Reshaping a nanobody against a P-II nitrogen regulator

The starting design is a 126-residue nanobody that rests all three of its binding loops, the CDRs, on a mostly helical patch of a P-II family nitrogen regulator from Kiloniella laminariae. All the structures and binding effects here come from calculation rather than experiment.

Target: MSDKKQPKLVVIITESVIETTLLTDLEVLGVKGFTISDVRGRGHRGTRAGEWGIDGNIRIEIVCGESLSDQILAFLEQKYYDNYAMITYCSDVSVIRPEKFLG

Starting nanobody: EVQLQASGGGLVQAGGSLRLSCAASGRNVIIPAMAWFRQAPGKEREFVTAIQGYGGSTSYTDSVKGRFTISRDNAKNTVYLEMNSLKPEDTAVYYCATVRGGDLDEDYEPSEVDYWGQGTQVTVSS

Predicted structure:
């Protein structure tokens, strides 16, 4: 019935101080696996007082299906984007044994 | 704790339509995925359809695809089930439920429900 499922890679780059809260919320949404790395970078946006510095950032990578990726993006826009420095993007990926990541 | 109130059931002729509503109260900050199940007389509850809390993705069991549409209005904390082209086989008590999030690739089982609403009877006469 579902003829093809397109795995997605969701990348979230944000402030490390929200890591625990963010991961807890993502697990409630149904995220089961992720990778986190410490990263350095500077964001471009209309932040006040330079809230997004070069240090103290994390990158979270999530491989999942299209339904969950859409949910993650909508959730972050609704609950996180107004209050925290954050960049989120999604791309199509190919993975080995895609059923491991799709539910 | 989440409380679910389903309404909109009734008697309808085959080929007719009904709209069910499920209002949620006492919710957490995170909007859960929601599902409709149904139970025909003498049978176990079976999955009908689900919708994500965010992003609007949906899934349907095969027997209702193209006839039923789930939707939600987050401002009203309400989930709807539009049922069209109803058949006598659709006769059942319909339950709304919260389900744990994830990809909507598979039908949910009743054991995967977190909270059940009270049922509303749908009867389709021939």
């Amino acid at each position: 019935m579902s003829d093809k499922k397109q795995p997605k890679l969701v990348v979230i780059i944000t402030e490390s101080v929200i890591e625990t809260t963010l991961l807890t919320d993502l697990e409630v949404l149904g995220v089961k696996g992720f990778t986190i790395s410490d990263v350095r970078g500077r964001g471009h946006r209309g932040t006040r007082a330079g809230e997004w510095g070069i240090d103290g950032n994390i990158r979270i990578e999530i491989v999942c299906g299209e339904s969950l990726s859409d949910q993650i993006l909508a959730f972050l826009e609704q609950k996180y984007y107004d209050n925290y420095a954050m960049i989120t993007y999604c791309s199509d990926v190919s993975v080995i044994r895609p059923e491991k990541f799709l539910g | 704790e989440v409380q679910l109130q389903a309404s909109g059931g009734g008697l309808v002729q085959a080929g007719g339509s009904l709209r069910l509503s499920c209002a949620a109260s006492g919710r957490n900050v995170i909007i859960p995925a929601m599902a409709w199940f149904r139970q025909a007389p003498g049978k176990e509850r079976e999955f009908v359809t689900a919708i994500q809390g965010y992003g609007g993705s949906t899934s349907y069991t095969d027997s209702v695809k193209g006839r039923f549409t789930i939707s939600r209005d987050n401002a009203k904390n309400t989930v709807y089930l539009e049922m069209n082209s109803l058949k006598p086989e659709d006769t059942a008590v319909y339950y709304c439920a919260t389900v744990r999030g994830g990809d909507l690739d598979e039908d949910y089982e009743p054991s995967e429900v977190d909270y059940w609403g009270q049922g509303t009877q749908v009867t389709v006469s021939s």

Numbering runs sequentially along each chain rather than following an antibody scheme. In CDR1, I30 lies against the target's D25, V28 and F75. In CDR2, Q52, G53 and Y54 gather around the target's Q71. In CDR3, G102 and D103 hydrogen-bond to the target's backbone. Every change is in the nanobody, and each mutant is built on and compared with the incumbent, the best design so far.

The first mutant is G53W, at a CDR2 glycine whose backbone hydrogen-bonds to the target's Q71. It is predicted to boost binding and becomes the incumbent. Tryptophan keeps that bond and adds no steady contact, so the contacts leave the gain unexplained.

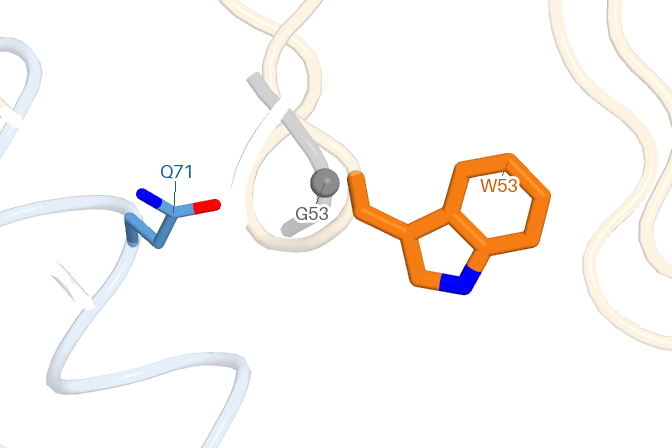
G53W beside the target's Q71, with the old side chain gray, the new one orange and target residues blue. Dashes in these pictures mark polar contacts in a single prediction; the discussion ignores those that don't recur across predictions.

G101P changes a CDR3 glycine that grazes the target's V28, L29 and G30. Predicted binding diminishes sharply, and the nanobody finds no convincing position on the target. This spot may need glycine's small size or flexible backbone, and proline offers neither.

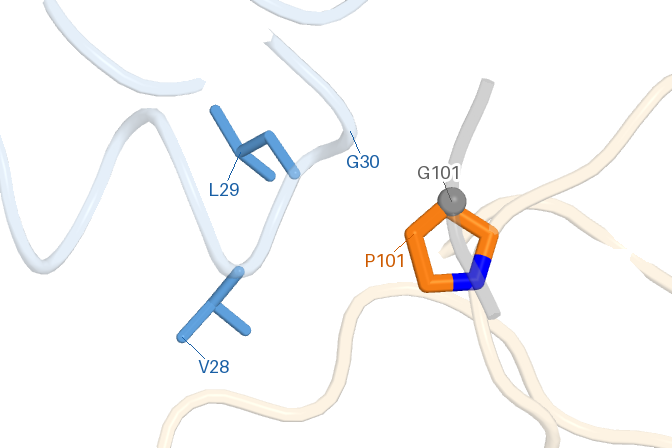
G101P near the target's V28, L29 and G30.

Next, Y54Q is paired with D103F. Y54 lies against the target's L29, Q71, A74, F75, Q78 and K79, while D103 hydrogen-bonds to the backbone of G65, S67 and L68. The pair is predicted to diminish binding greatly, leaving no reliable pose. An aromatic ring and a carboxylate disappear together, so either could be responsible.

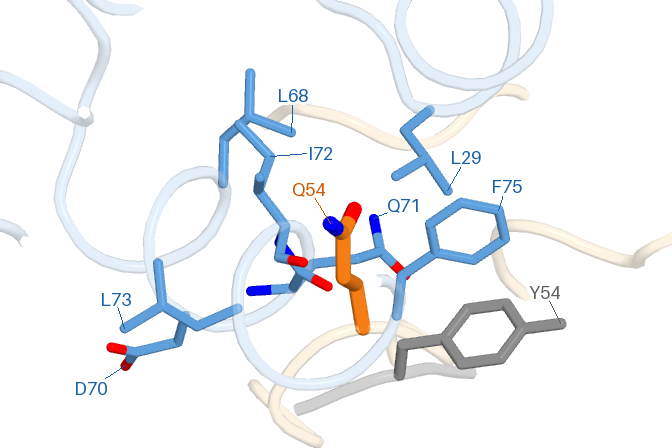
Y54Q overlaid on the incumbent's pose, near the target's L29, Q71 and F75.

S57T and G102S alter a CDR2 serine that touches the target's S67 and a glycine that bonds backbone to backbone with L29. This mutant is predicted to diminish binding. T57 still touches S67, but S102 loses the L29 bond, and neighboring D103 and L104 lose their bonds to S67. That suggests a disturbed CDR3, though neither change is tested alone.

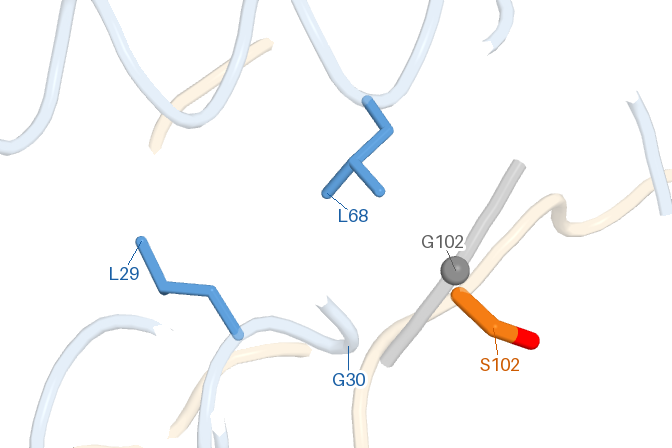
G102S near the target's L29, G30 and L68.

G56D puts an acid at a CDR2 position with no steady target contact. The change is predicted to diminish binding. The aspartate finds no partner either, but the pose shifts: the nanobody's N74 gains a bond to the target's Q78, while Y54 loses its hold on K79 and its bond to Q71. Glycine may matter here for loop shape.

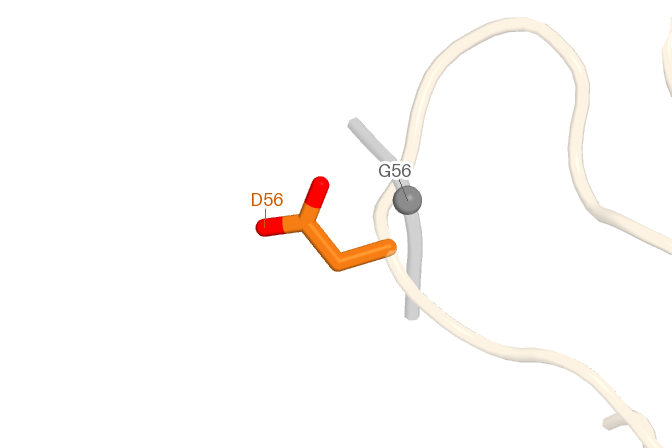
G56D, with no target residue close enough to draw.

Y54P replaces the tyrosine that spans the target's L29, A74 and F75 and bonds to Q71 through its backbone. A large drop in binding is predicted, and no dependable pose emerges. Proline probably cannot cover that surface, and it also constrains the backbone.

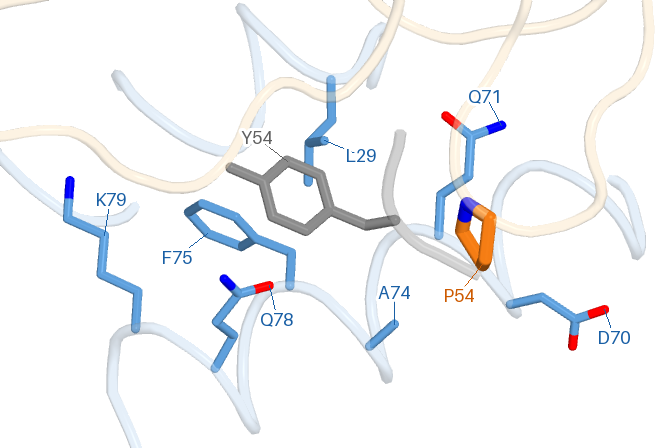
Y54P among the target's L29, Q71, A74 and F75.

D103V swaps out the aspartate that bonds to the target's G65, S67 and L68. It is predicted to diminish binding severely, with no credible pose. These target residues sit at the start of a helix, where exposed backbone NH groups typically welcome a carboxylate. Valine's side chain cannot accept their hydrogen bonds.

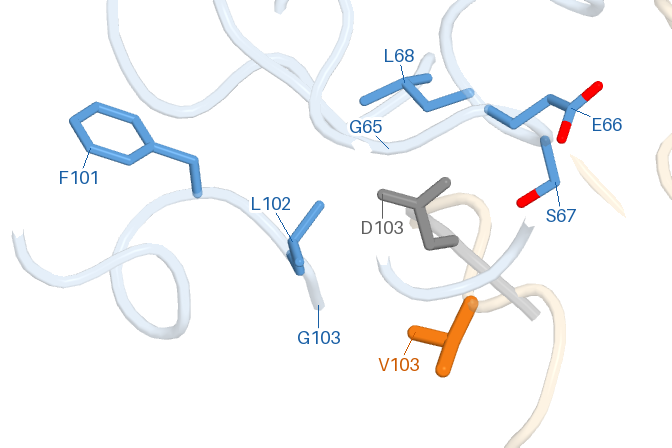
D103V overlaid on the incumbent's pose, near the target's G65, S67 and L68.

With L104S, the change falls on a CDR3 leucine whose backbone bonds to the target's S67. Predicted binding is essentially unchanged, and the incumbent stays. Serine only brushes S67 and Y54 loses its bond to Q71, but Q52 gains a bond to S67 and G102 one to Q71. The exchanges may roughly cancel.

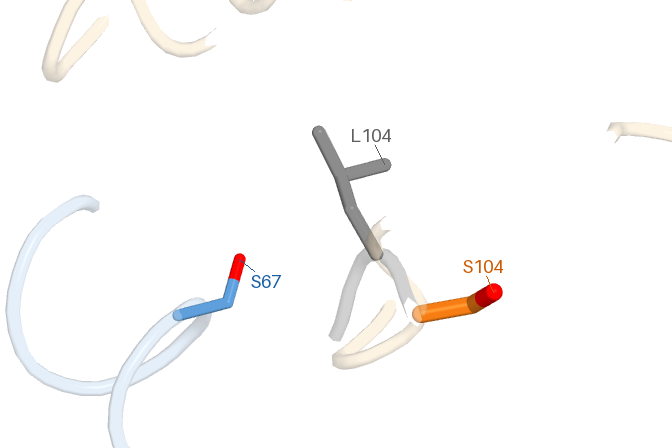
L104S beside the target's S67.

Y54K and G101L together replace the tyrosine lying across the target's helices and the glycine skimming V28, L29 and G30. They are predicted to diminish binding greatly, and the pose becomes uncertain. Losing the ring or crowding CDR3 could each account for it.

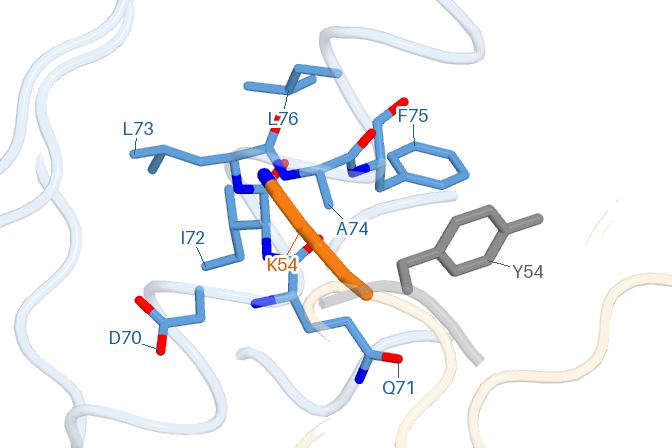
Y54K overlaid on the incumbent's pose, near the target's Q71, A74 and F75.

Another pair, P32F and L104K, changes a CDR1 proline resting on the target's L29 and the leucine bonded to S67. Predicted binding diminishes steeply, with no trustworthy pose. Since position 104 tolerates serine, the bulky phenylalanine is a plausible suspect, but the new lysine cannot be cleared.

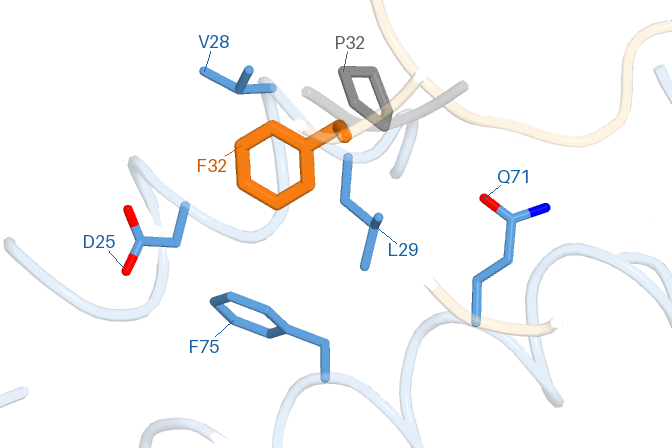
P32F near the target's V28, L29, Q71 and F75.

Y54L offers a smaller hydrophobic side chain to the patch around the target's L29, A74 and F75. This is predicted to diminish binding heavily, and the nanobody has no clear placement. Hydrophobicity alone seems insufficient, perhaps because leucine lacks the ring's reach and flat face.

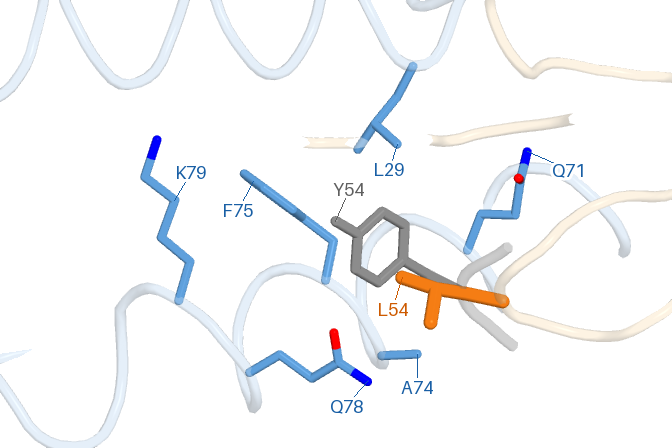
Y54L facing the target's L29, A74, F75 and Q78.

Y54S keeps a hydroxyl on a much shorter side chain, where tyrosine reaches from the target's L29 to K79. The mutant is predicted to diminish binding greatly and yields no reliable pose. Serine presumably leaves most of the patch uncovered.

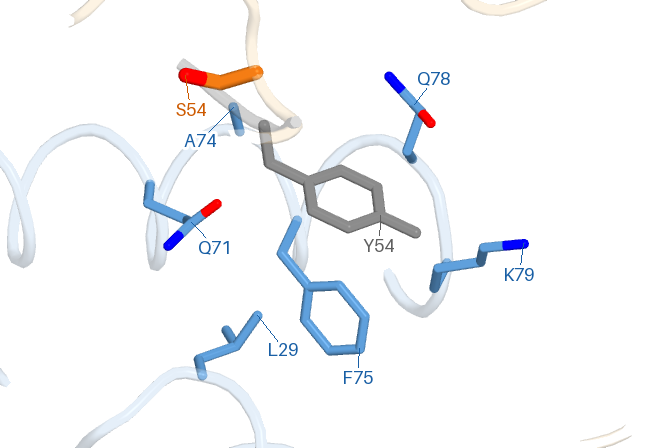
Y54S overlaid on the incumbent's pose, near the target's L29, A74 and F75.

Next door, G55T adds a side chain to a glycine that only skims the target's D70, Q71 and A74. It is predicted to boost binding and joins W53 in the incumbent. Threonine settles against D70 and Q71, probably filling spare room. P32 gains a backbone bond to Q71 and Y54 trades packing on Q78 for a backbone bond, while Q52 and S57 stop packing against S67.

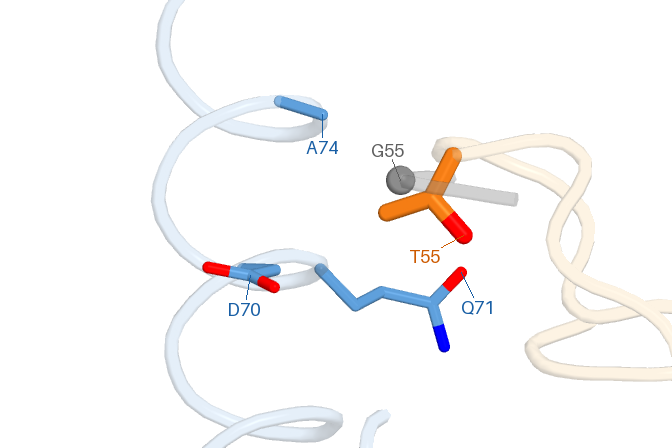
G55T beside the target's D70, Q71 and A74.

L104F enlarges the residue whose backbone bonds to the target's S67. Predicted binding holds about steady, so the change is set aside. Phenylalanine keeps the bond, although W53 loses its bond to Q71 and D103 its bond to the S67 backbone. The side chain at 104 appears to contribute little.

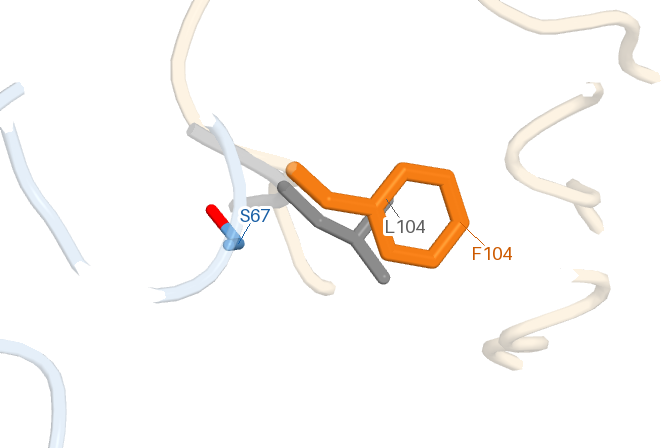
L104F beside the target's S67.

D103Y replaces the aspartate now bonded to the target's S67, L68 and terminal G103. Binding is predicted to diminish sharply. Tyrosine merely brushes the target's D3 and S67, and L104 loses its S67 bond, though Q52 gains one. A hydroxyl on a bulky ring is apparently no substitute for a carboxylate.

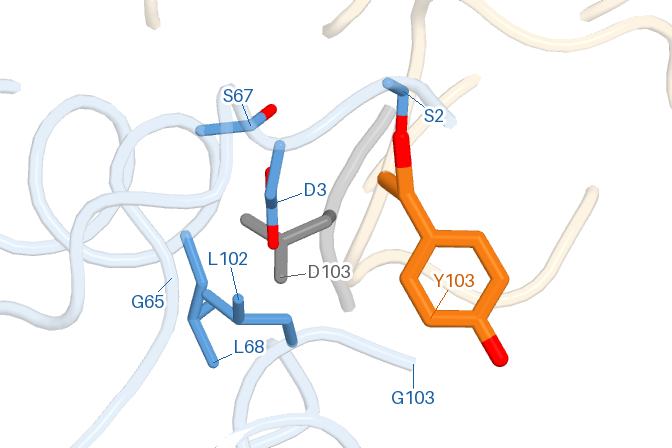
D103Y near the target's D3, G65, S67 and L68.

Q52Y changes a glutamine that bonds to the backbone of the target's S67 and leans on Q71. The swap is predicted to diminish binding. Tyrosine touches both residues but makes no hydrogen bond, and W53 loses its bond to Q71. The extra packing likely fails to repay those polar contacts.

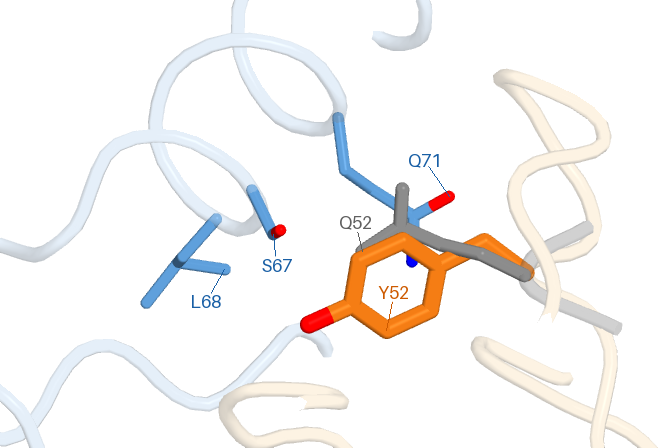
Q52Y near the target's S67, L68 and Q71.

Y54K with T55S alters the tyrosine on the target's L29, A74 and F75 and the threonine on D70 and Q71. The combination is predicted to diminish binding greatly, with no convincing pose. This fits the other tyrosine replacements, although trimming the threonine may contribute.

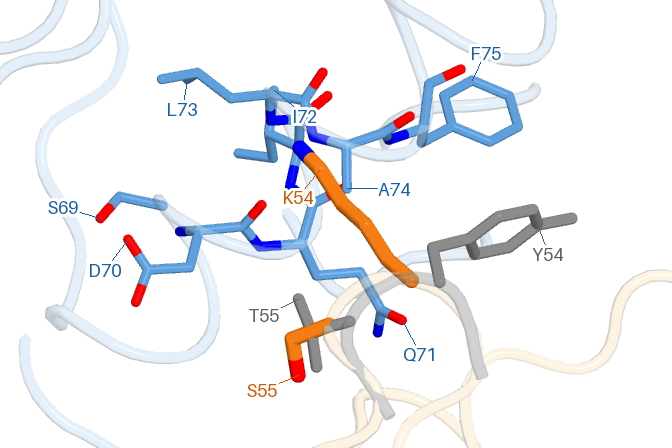
Y54K and T55S overlaid on the incumbent's pose, near the target's D70, Q71, A74 and F75.

D103E with L104F changes the aspartate bonded to the target's S67, L68 and G103 and the leucine bonded to S67. The mutant is predicted to boost binding, and both changes enter the incumbent. Glutamate bonds to the backbone of G65, S67 and L68 and also packs against the target's L68 and L102, while F104 keeps the S67 bond. Because L104F alone is neutral, the gain probably comes from the longer acid, possibly helped by its new neighbor.

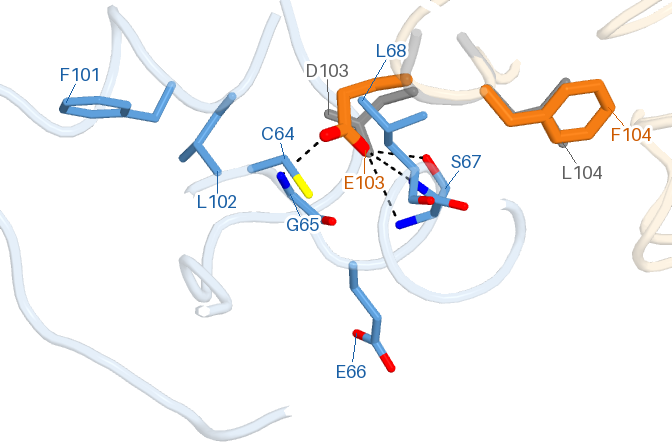
D103E and L104F near the target's G65, S67, L68 and L102.

G101Y places a ring where glycine grazes the target's V28, L29 and G30. It is predicted to diminish binding severely. Tyrosine makes no steady contact, and backbone bonds vanish between G102 and the target's L29, E103 and G65, and Q52 and S67. As with proline, the loop seems unable to hold its fit without glycine.

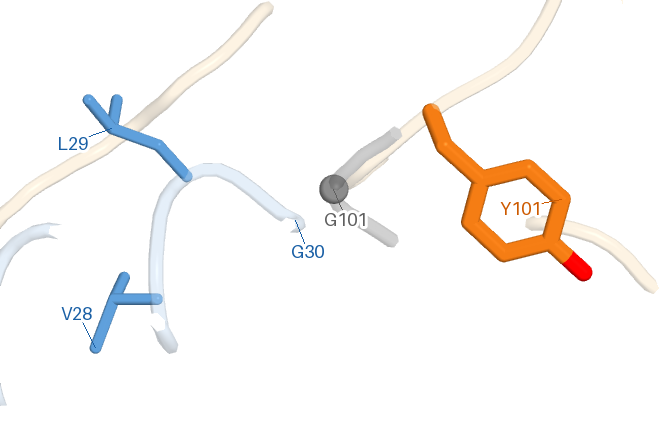
G101Y near the target's V28, L29 and G30.

The best design overall carries G53W, G55T, D103E and L104F. It is predicted to bind far better than the start, and its interface is modelled with confidence.

Final nanobody: EVQLQASGGGLVQAGGSLRLSCAASGRNVIIPAMAWFRQAPGKEREFVTAIQWYTGSTSYTDSVKGRFTISRDNAKNTVYLEMNSLKPEDTAVYYCATVRGGEFDEDYEPSEVDYWGQGTQVTVSS

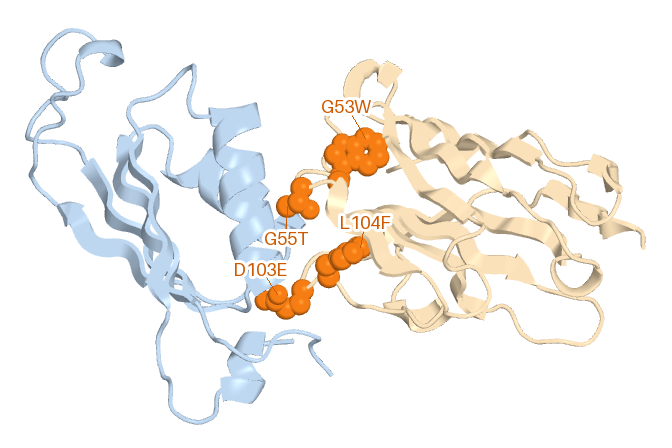
The final complex, with the target pale blue, the nanobody pale orange and side chains that differ from the start as orange spheres.

The predictions favor a binder with two anchors on this target. One is tyrosine at 54, covering the target's L29, Q71, A74 and F75. The other is an acid at 103, best as glutamate alongside F104, meeting the backbone of G65, S67 and L68. Around them, the models favor a hydrogen-bonding glutamine at 52, tryptophan at 53 and threonine at 55, with I30 and P32 resting near the target's V28. Position 104 accepts side chains as different as serine and phenylalanine.

The same predictions argue against replacing the tyrosine with proline, leucine or serine, putting an uncharged, bulky or hydrophobic residue in place of the acid, or adding an aspartate at 56. They also favor keeping glycine at 101 and, more tentatively, at 102, where CDR3 runs close to the target's L29.